Engineer: How does a binder cover exposed hydrophobic side chains while also satisfying the charged ones around them? That is the problem at this site on a bacterial phage-related protein.

The target is: MFIELPRPLYWEGSSKKDFQAFPLAVQKHLGMCLFIVQSGRRPAASKPWHGLGSGVFELVDDHRGNTFRAVYLVRIGNGVHVLHAFQKKSKSGISTPRPDIALITRRLKQVQARYGPHKRQS

The starting nanobody is: QVQLVESGGGMVQPGGSLRLSCAASGFTFSDYYMSWVRRAPGKGPEWVSDISDDGGRTYYADSVKGRFTISRDNAKNTLYLQMNSLKPEDTALYYCVKFSPTSNLFKLSWGQGTQVTVSS

Predicted structure:
């Protein structure tokens, strides 16, 4: 019997709390997107996150002049890991703040250490 | 208690159309996101389409985009799938599925399914 349930959703660090602080409409939209990712699909709101290897993506929602983002990983383990959820204020034009990048990078490394500490070739 | 009853399946020739319905009861339909999932013979489930609680957002698998339209009527507690330009590969048992995108855990409820058969 082939039952393909959605892949588990894991929240790294405070990412769940941070996501739950988003406006409810944003939570519903990005939550639907995360569900789509769990089912093995890629939602239209998803963009690759460059510089951290393949399998890292961001979900983006522009809501009432603010940009909300959830960064996730799909290449490690059998699940979807939400690495960070944060707001970028409108009209800034500013790239992702360095503290957010550092947090995403740190949490990615933590997930990597959890699942594949010995990835070296035989 | 939670009931999802699919209907509208049947046999149709390639290029034909069908409209599937899913009657929902035992929960507040307008609070939940809904999906259509299909299972072809000998294959695992395929997520076909999704719709938000108010109907404002929809998603489609690439294999059905442009041919299928998901919709809902919250006053009638009913989910729909309009299927046009049907192909033999659309042959499957089609399930109505409810879920909540904001909870800690997605809890899925499935109907019994309605059979769609596309053949000459």
């Amino acid at each position: 019997m082939f039952i393909e349930l959605p892949r588990p959703l894991y929240w790294e660090g405070s990412s769940k709390k941070d996501f739950q602080a988003f406006p409810l409409a944003v939570q519903k939209h990005l939550g639907m997107c995360l569900f789509i990712v769990q089912s093995g699909r890629r939602p239209a709101a998803s963009k690759p996150w460059h510089g951290l290897g393949s399998g890292v993506f961001e979900l983006v929602d522009d809501h009432r002049g603010n940009t909300f983002r959830a960064v996730y990983l799909v290449r490690i383990g059998n699940g979807v890991h939400v690495l960070h959820a944060f707001q970028k204020k409108s009209k800034s034009g500013i790239s992702t703040p360095r503290p957010d990048i550092a947090l995403i990078t740190r949490r990615l490394k933590q997930v990597q250490a959890r699942y594949g500490p010995h990835k070296r070739q035989s | 208690q939670v009931q999802l009853v699919e209907s509208g399946g049947g046999m149709v020739q390639p290029g034909g159309s069908l409209r599937l319905s899913c009657a929902a009861s035992g929960f507040t339909f307008s609070d939940y996101y809904m999906s259509w999932v299909r299972r072809a013979p000998g294959k695992g489930p395929e997520w076909v389409s999704d719709i938000s609680d108010d109907g404002g957002r929809t998603y489609y698998a690439d294999s059905v985009k442009g041919r299928f339209t998901i919709s809902r009527d919250n006053a009638k507690n009913t989910l729909y799938l309009q299927m046009n330009s049907l192909k033999p590969e659309d042959t499957a048992l089609y399930y109505c599925v409810k879920f909540s995108p904001t909870s800690n855990l997605f809890k899925l409820s499935w109907g019994q399914g309605t059979q769609v058969t596309v053949s000459s």

Analyst: Every structure and binding effect here is a model's prediction, untested by any assay. Numbering runs sequentially along each chain, without an antibody scheme. Initially, binder Trp47, Phe99, Phe106 and Leu108 gather around target Phe35, while binder Asp50 and Asp53 form salt bridges with target Arg41 and Lys28, respectively.

Engineer: Call the best design so far the reference, with each round's swaps made on it and judged against it. What does Asp53Trp do in CDR2?

Analyst: The aspartate lies against target Lys28 and pairs with its charge. The modelled interface deteriorates. Tryptophan still touches the lysine, but the salt bridge goes, as do binder Thr102's contacts. Bulk seems a poor substitute for charge here.

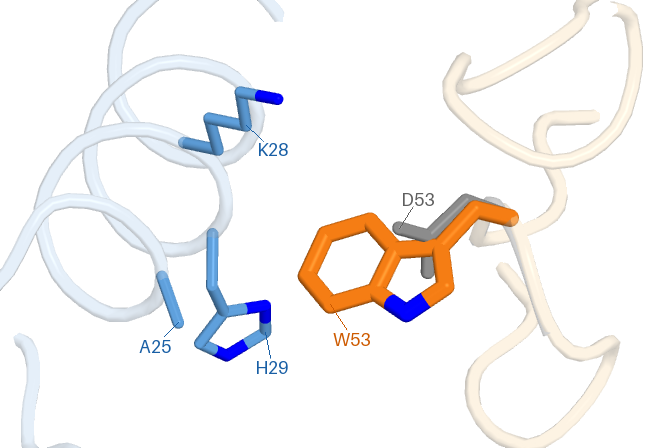
Asp53Trp near target Lys28 and His29, with the old side chain gray, the new one orange and target residues blue. These views use one predicted model apiece and draw its polar contacts as dashes; the description keeps to bonds found in a majority of the models.

Engineer: And Phe99Ile, in CDR3?

Analyst: Phe99 rests on target Phe35. The predicted effect is negative. Isoleucine reaches both target Met32 and Phe35, but binder Tyr33 loses its hydrogen bond to the backbone of target Lys28. An aromatic ring may fit Phe35 better than a branched chain does.

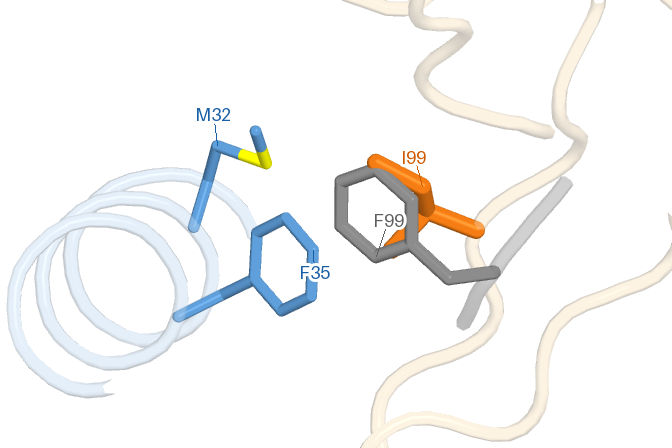
Phe99Ile beside target Met32 and Phe35.

Engineer: What about Asp53Glu/Phe99Ile?

Analyst: The original residues meet target Lys28 and Phe35, respectively. The modelled interface deteriorates sharply, and no reliable pose emerges. This is a larger setback than Phe99Ile alone, hinting that side-chain length matters at position 53 even when the charge is kept.

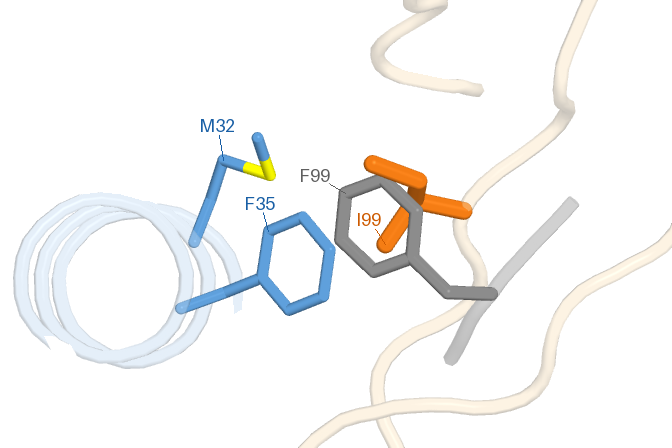
The Phe99Ile part of the pair, with target Met32 and Phe35.

Engineer: How does Ile51His/Asn104Ser fare?

Analyst: Ile51 in CDR2 only grazes target Met32, and Asn104 in CDR3 has no consistent partner. The effect is predicted to be negative. Neither replacement settles on the target, and binder Tyr33 loses its hydrogen bond. The contacts do not reveal which swap is responsible.

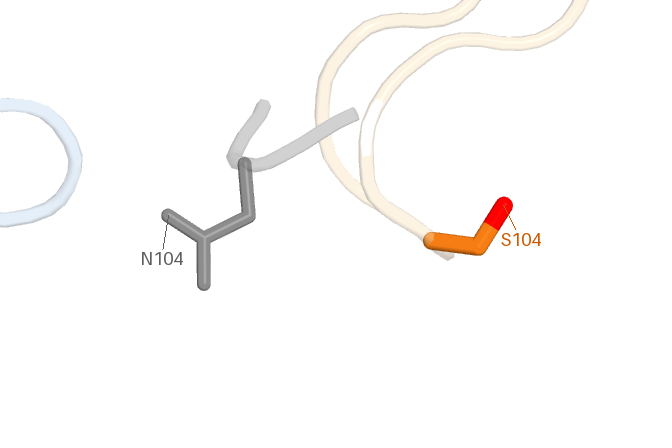
Asn104Ser, with no target residue near enough to draw.

Engineer: What happens with Pro101Phe?

Analyst: This CDR3 proline sits against target Lys28 and Gly31. The modelled interface holds about level, so the reference stays. Phenylalanine touches target Phe19, Gln27 and Gly31, while other contacts come and go, plausibly cancelling out.

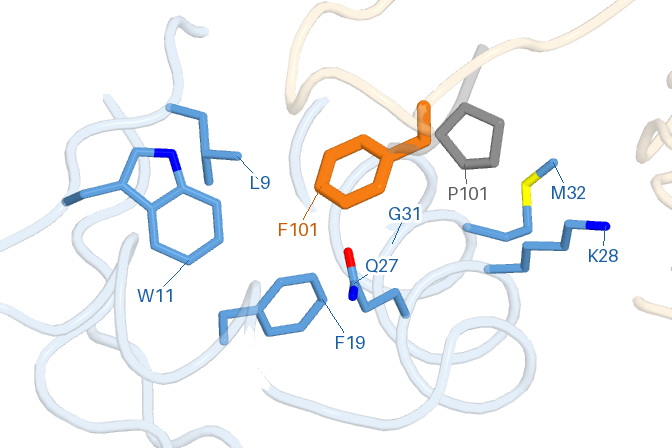
Pro101Phe among target Phe19, Gln27, Lys28 and Gly31.

Engineer: And Pro101Asn/Thr102Glu?

Analyst: Beside that proline, Thr102 leans on target Gln27 and Lys28. Here the predicted effect is negative, with a pose too uncertain for reading contacts. Losing proline's rigidity or adding a charge might unsettle the loop, but the two cannot be separated.

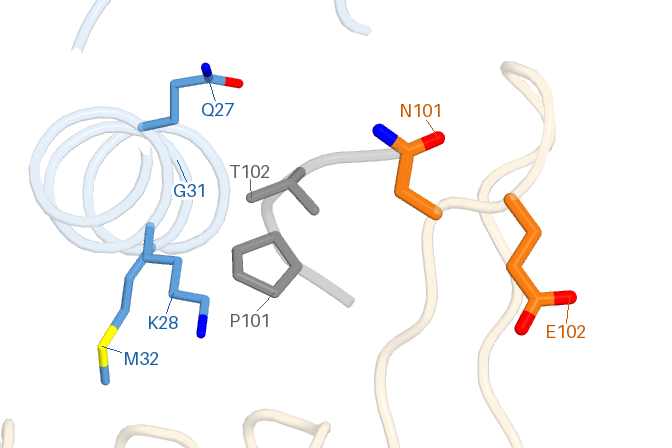
Pro101Asn/Thr102Glu laid onto the reference pose, near target Gln27, Lys28 and Gly31.

Engineer: What about Pro101Arg by itself?

Analyst: It replaces the same contact with target Lys28 and Gly31, and the modelled interface deteriorates. The binder adopts a different pose in which arginine finds no lasting partner. A long cation may be unwelcome next to the lysine.

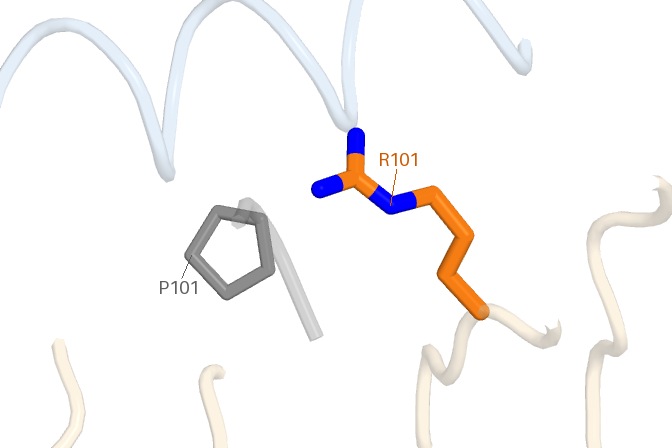
Pro101Arg with the old binder laid onto the new pose and no target residue in drawing range.

Engineer: Back in CDR2, what does Tyr59Leu do?

Analyst: Tyr59 hydrogen-bonds to target His29 and covers target Met32 and Ile36. The swap has a negative predicted effect. Leucine merely brushes Ile36 and cannot form the hydrogen bond, so it probably lacks the reach this position needs.

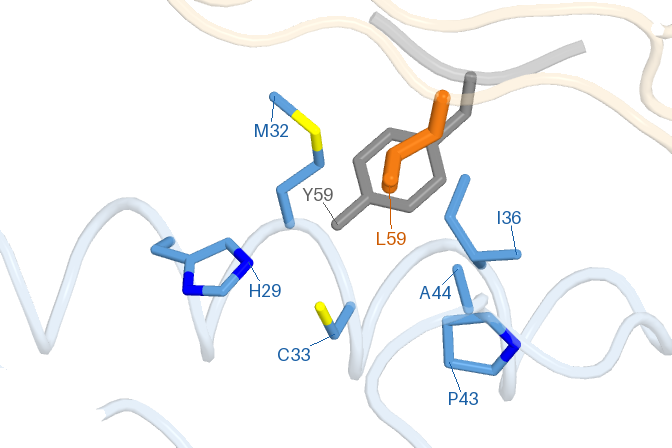
Tyr59Leu near target His29, Met32 and Ile36.

Engineer: And Leu108Trp, in CDR3?

Analyst: Leu108 belongs to the cluster around target Phe35. With tryptophan, the modelled interface deteriorates. The new ring keeps that contact and adds target Leu5, but the pose shifts and contacts with target Gln27 and Lys28 are lost. The extra bulk may push the binder out of position.

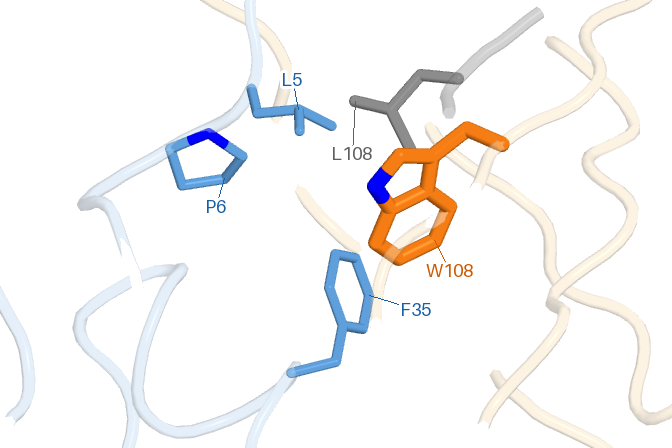
Leu108Trp beside target Leu5, Pro6 and Phe35.

Engineer: What comes of Asn104Glu?

Analyst: The asparagine has no stable hold on the target. The modelled interface improves, and this becomes the reference. Glutamate hydrogen-bonds to target Trp11 and forms a salt bridge with target Lys16. Backbone hydrogen bonds also appear between binder Leu108 and target Ile3, and between binder Trp110 and target Met1, though some contacts with target Lys28 go. Anchoring CDR3 plausibly helps align it with the target's N-terminal strand.

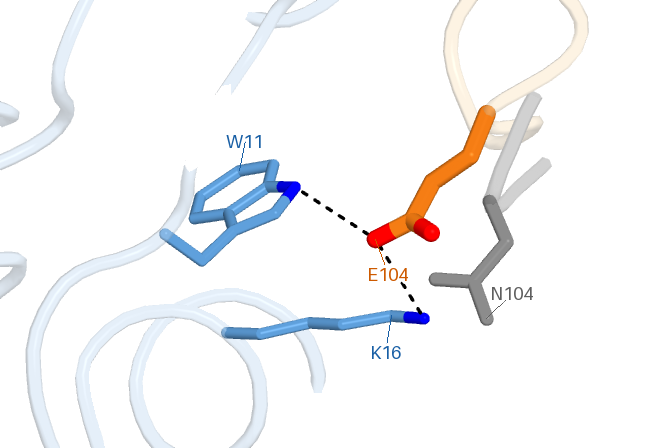
Asn104Glu with target Trp11 and Lys16.

Engineer: On that background, what does Pro101Leu do?

Analyst: The proline still meets target Lys28 and Gly31. The predicted effect is negative. Leucine touches target Gln27 instead, the pose moves, and binder Pro45 leaves target Ile3. Since phenylalanine is tolerated in an earlier round, size alone is an unlikely cause; staying against Gly31, as both rings do, may matter more.

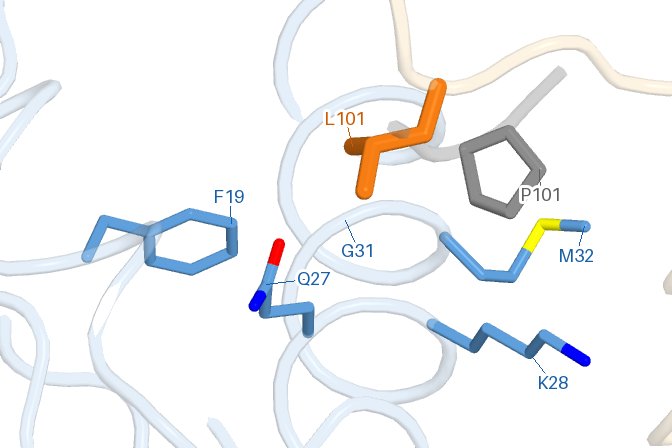
Pro101Leu near target Gln27, Lys28 and Gly31.

Engineer: How about Glu104Trp/Phe106Gln?

Analyst: Glu104 holds target Trp11 and Lys16, while Phe106 now only skims target Ile3, Glu4, Leu5, Pro8 and Leu9. The predicted effect is positive, and both swaps enter the reference. Tryptophan gives up the salt bridge to nestle against target Leu9, Trp11 and Phe19. Glutamine rests on target Pro8 and forms a backbone-to-backbone hydrogen bond with target Leu5. Hydrophobic burial and longer backbone pairing could both contribute, and this round isolates neither.

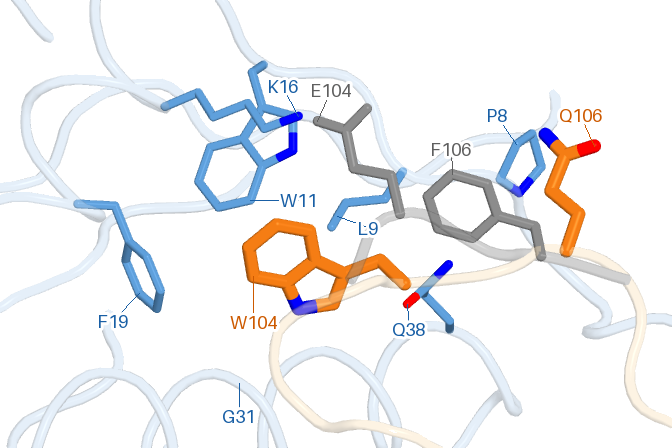
Glu104Trp/Phe106Gln among target Pro8, Leu9, Trp11 and Phe19.

Engineer: What follows from Phe99Leu/Trp104Asn?

Analyst: Phe99 contacts target Phe35, and Trp104 covers that hydrophobic patch. The modelled interface deteriorates. Leucine touches target Met32 and Phe35, but asparagine retains only target Leu9. The pose shifts, and the salt bridge between binder Asp50 and target Arg41 breaks. Removing either aromatic ring could account for the decline.

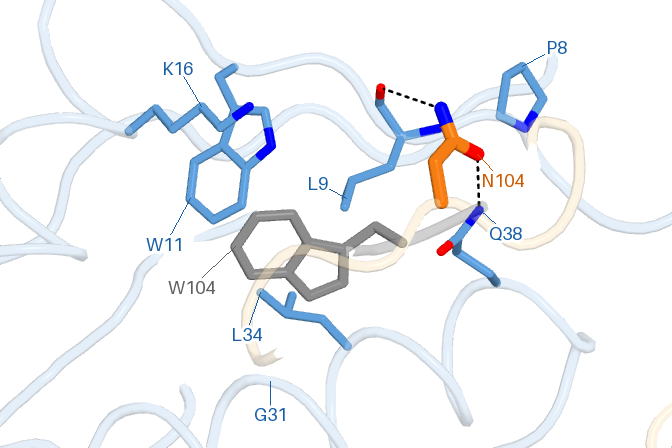
The Trp104Asn part of the pair, near target Leu9, Trp11 and Lys16.

Engineer: And Lys107Glu?

Analyst: This CDR3 lysine lies against target Glu4. Reversing its charge has a negative predicted effect. The glutamate makes no persistent contact, and binder Gln106 and Leu108 lose their backbone bonds to target Leu5 and Ile3. Repulsion from Glu4 probably peels this stretch away.

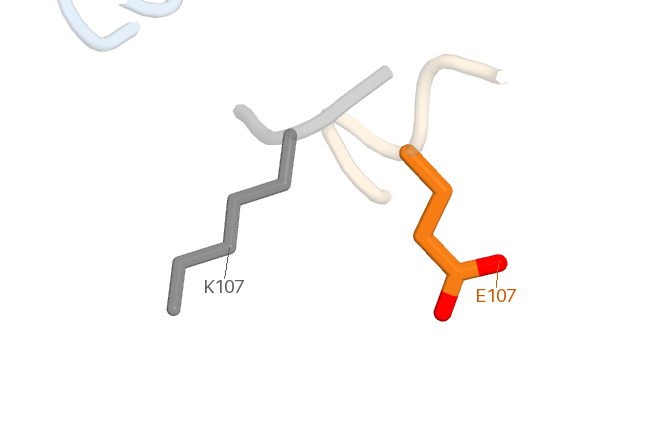
Lys107Glu, with no target residue close enough to show.

Engineer: What does Phe99Met/Gln106Ile do?

Analyst: Phe99 sits on target Phe35, while Gln106 engages target Leu5 and Pro8. The modelled interface deteriorates markedly. In a shifted pose, methionine touches target Met32 and Phe35, and isoleucine meets Phe35 without the backbone bond to Leu5. The lost ring and the lost pairing are both plausible causes.

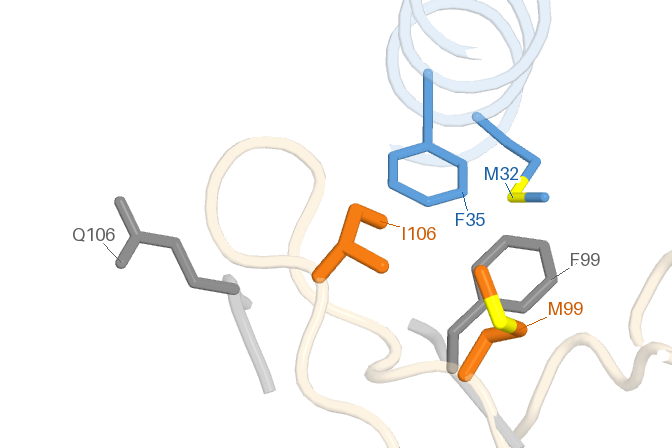
Phe99Met/Gln106Ile near target Met32 and Phe35.

Engineer: And Gln106Tyr alone?

Analyst: Glutamine supplies that bond to target Leu5 and the contact with target Pro8. The predicted effect is roughly neutral, and the reference keeps glutamine. Tyrosine preserves both interactions and adds packing against target Glu4 and Leu5. This suggests that backbone placement counts for more here than extra side-chain contact.

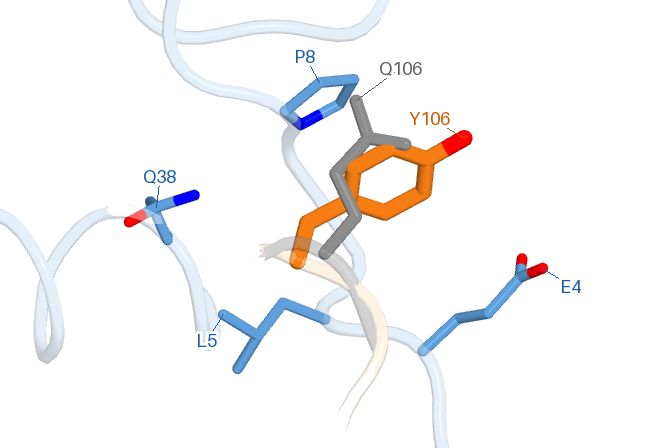
Gln106Tyr beside target Glu4, Leu5 and Pro8.

Engineer: How does Phe99Glu/Ser109Phe turn out?

Analyst: Phe99 meets target Phe35, and Ser109 in CDR3 lightly brushes target Met1 and Phe2. The predicted effect is strongly negative. Both replacements keep those partners, so the contacts explain little. Burying a carboxylate against Phe35 is a likely cost, though the other swap may contribute.

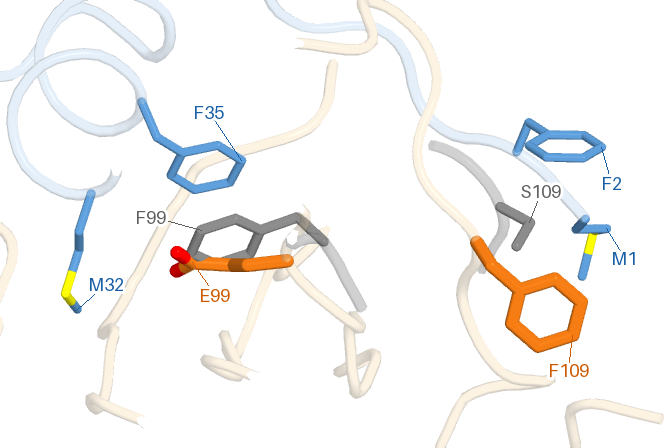
Phe99Glu/Ser109Phe with target Met1, Phe2, Met32 and Phe35.

Engineer: What about Tyr33Asp, in CDR1?

Analyst: In the reference, the tyrosine lies on target Met32. The modelled interface deteriorates severely, leaving no dependable pose. A short, charged side chain presumably cannot cover methionine as a broad ring does.

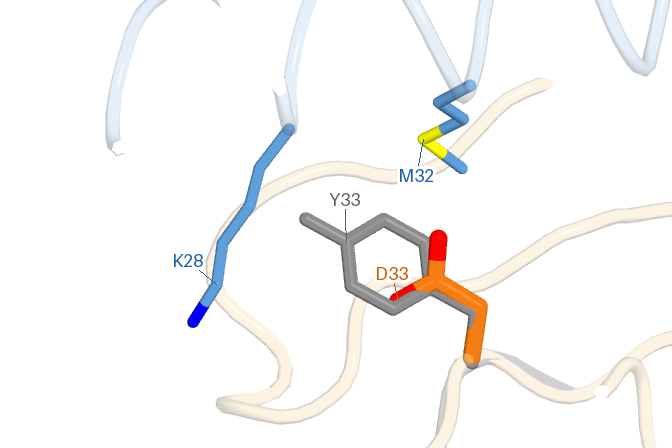
Tyr33Asp laid onto the reference pose, near target Lys28 and Met32.

Engineer: Which design is best overall?

Analyst: The one carrying Asn104Trp/Phe106Gln relative to the start. Its modelled interface improves greatly on the original, although confidence in that interface is only moderate.

Its sequence is: QVQLVESGGGMVQPGGSLRLSCAASGFTFSDYYMSWVRRAPGKGPEWVSDISDDGGRTYYADSVKGRFTISRDNAKNTLYLQMNSLKPEDTALYYCVKFSPTSWLQKLSWGQGTQVTVSS

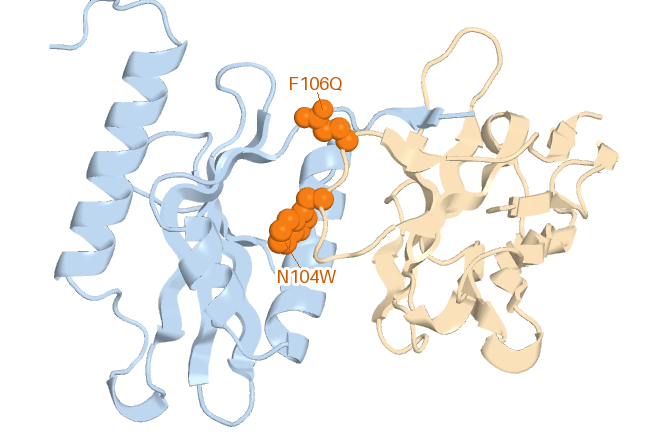
The whole final complex, with the target pale blue, the binder pale orange and the Asn104Trp/Phe106Gln side chains as orange spheres.

Engineer: So what does this target want from a binder?

Analyst: The predictions favor hydrophobic cover for the target's helix, with binder Trp47, Phe99 and Leu108 around target Phe35, and binder Tyr33 and Tyr59 over target Met32. Around that core, they favor binder Asp50 and Asp53 opposite target Arg41 and Lys28, and proline or phenylalanine at binder position 101 against target Gly31.

They also favor a CDR3 that engages the target's N-terminal region. Binder position 104 does well with a side chain that reaches target Trp11: glutamate serves, and tryptophan together with Gln106 does better. Binder positions 106, 108 and 110 pair with the target's backbone, with glutamine or tyrosine suiting 106, and Lys107 facing target Glu4.

They argue against acids at binder positions 33 and 107, and probably 99, against tryptophan at 53 or 108, against arginine or leucine at 101, and against trading the rings at 59 and 99 for aliphatic chains.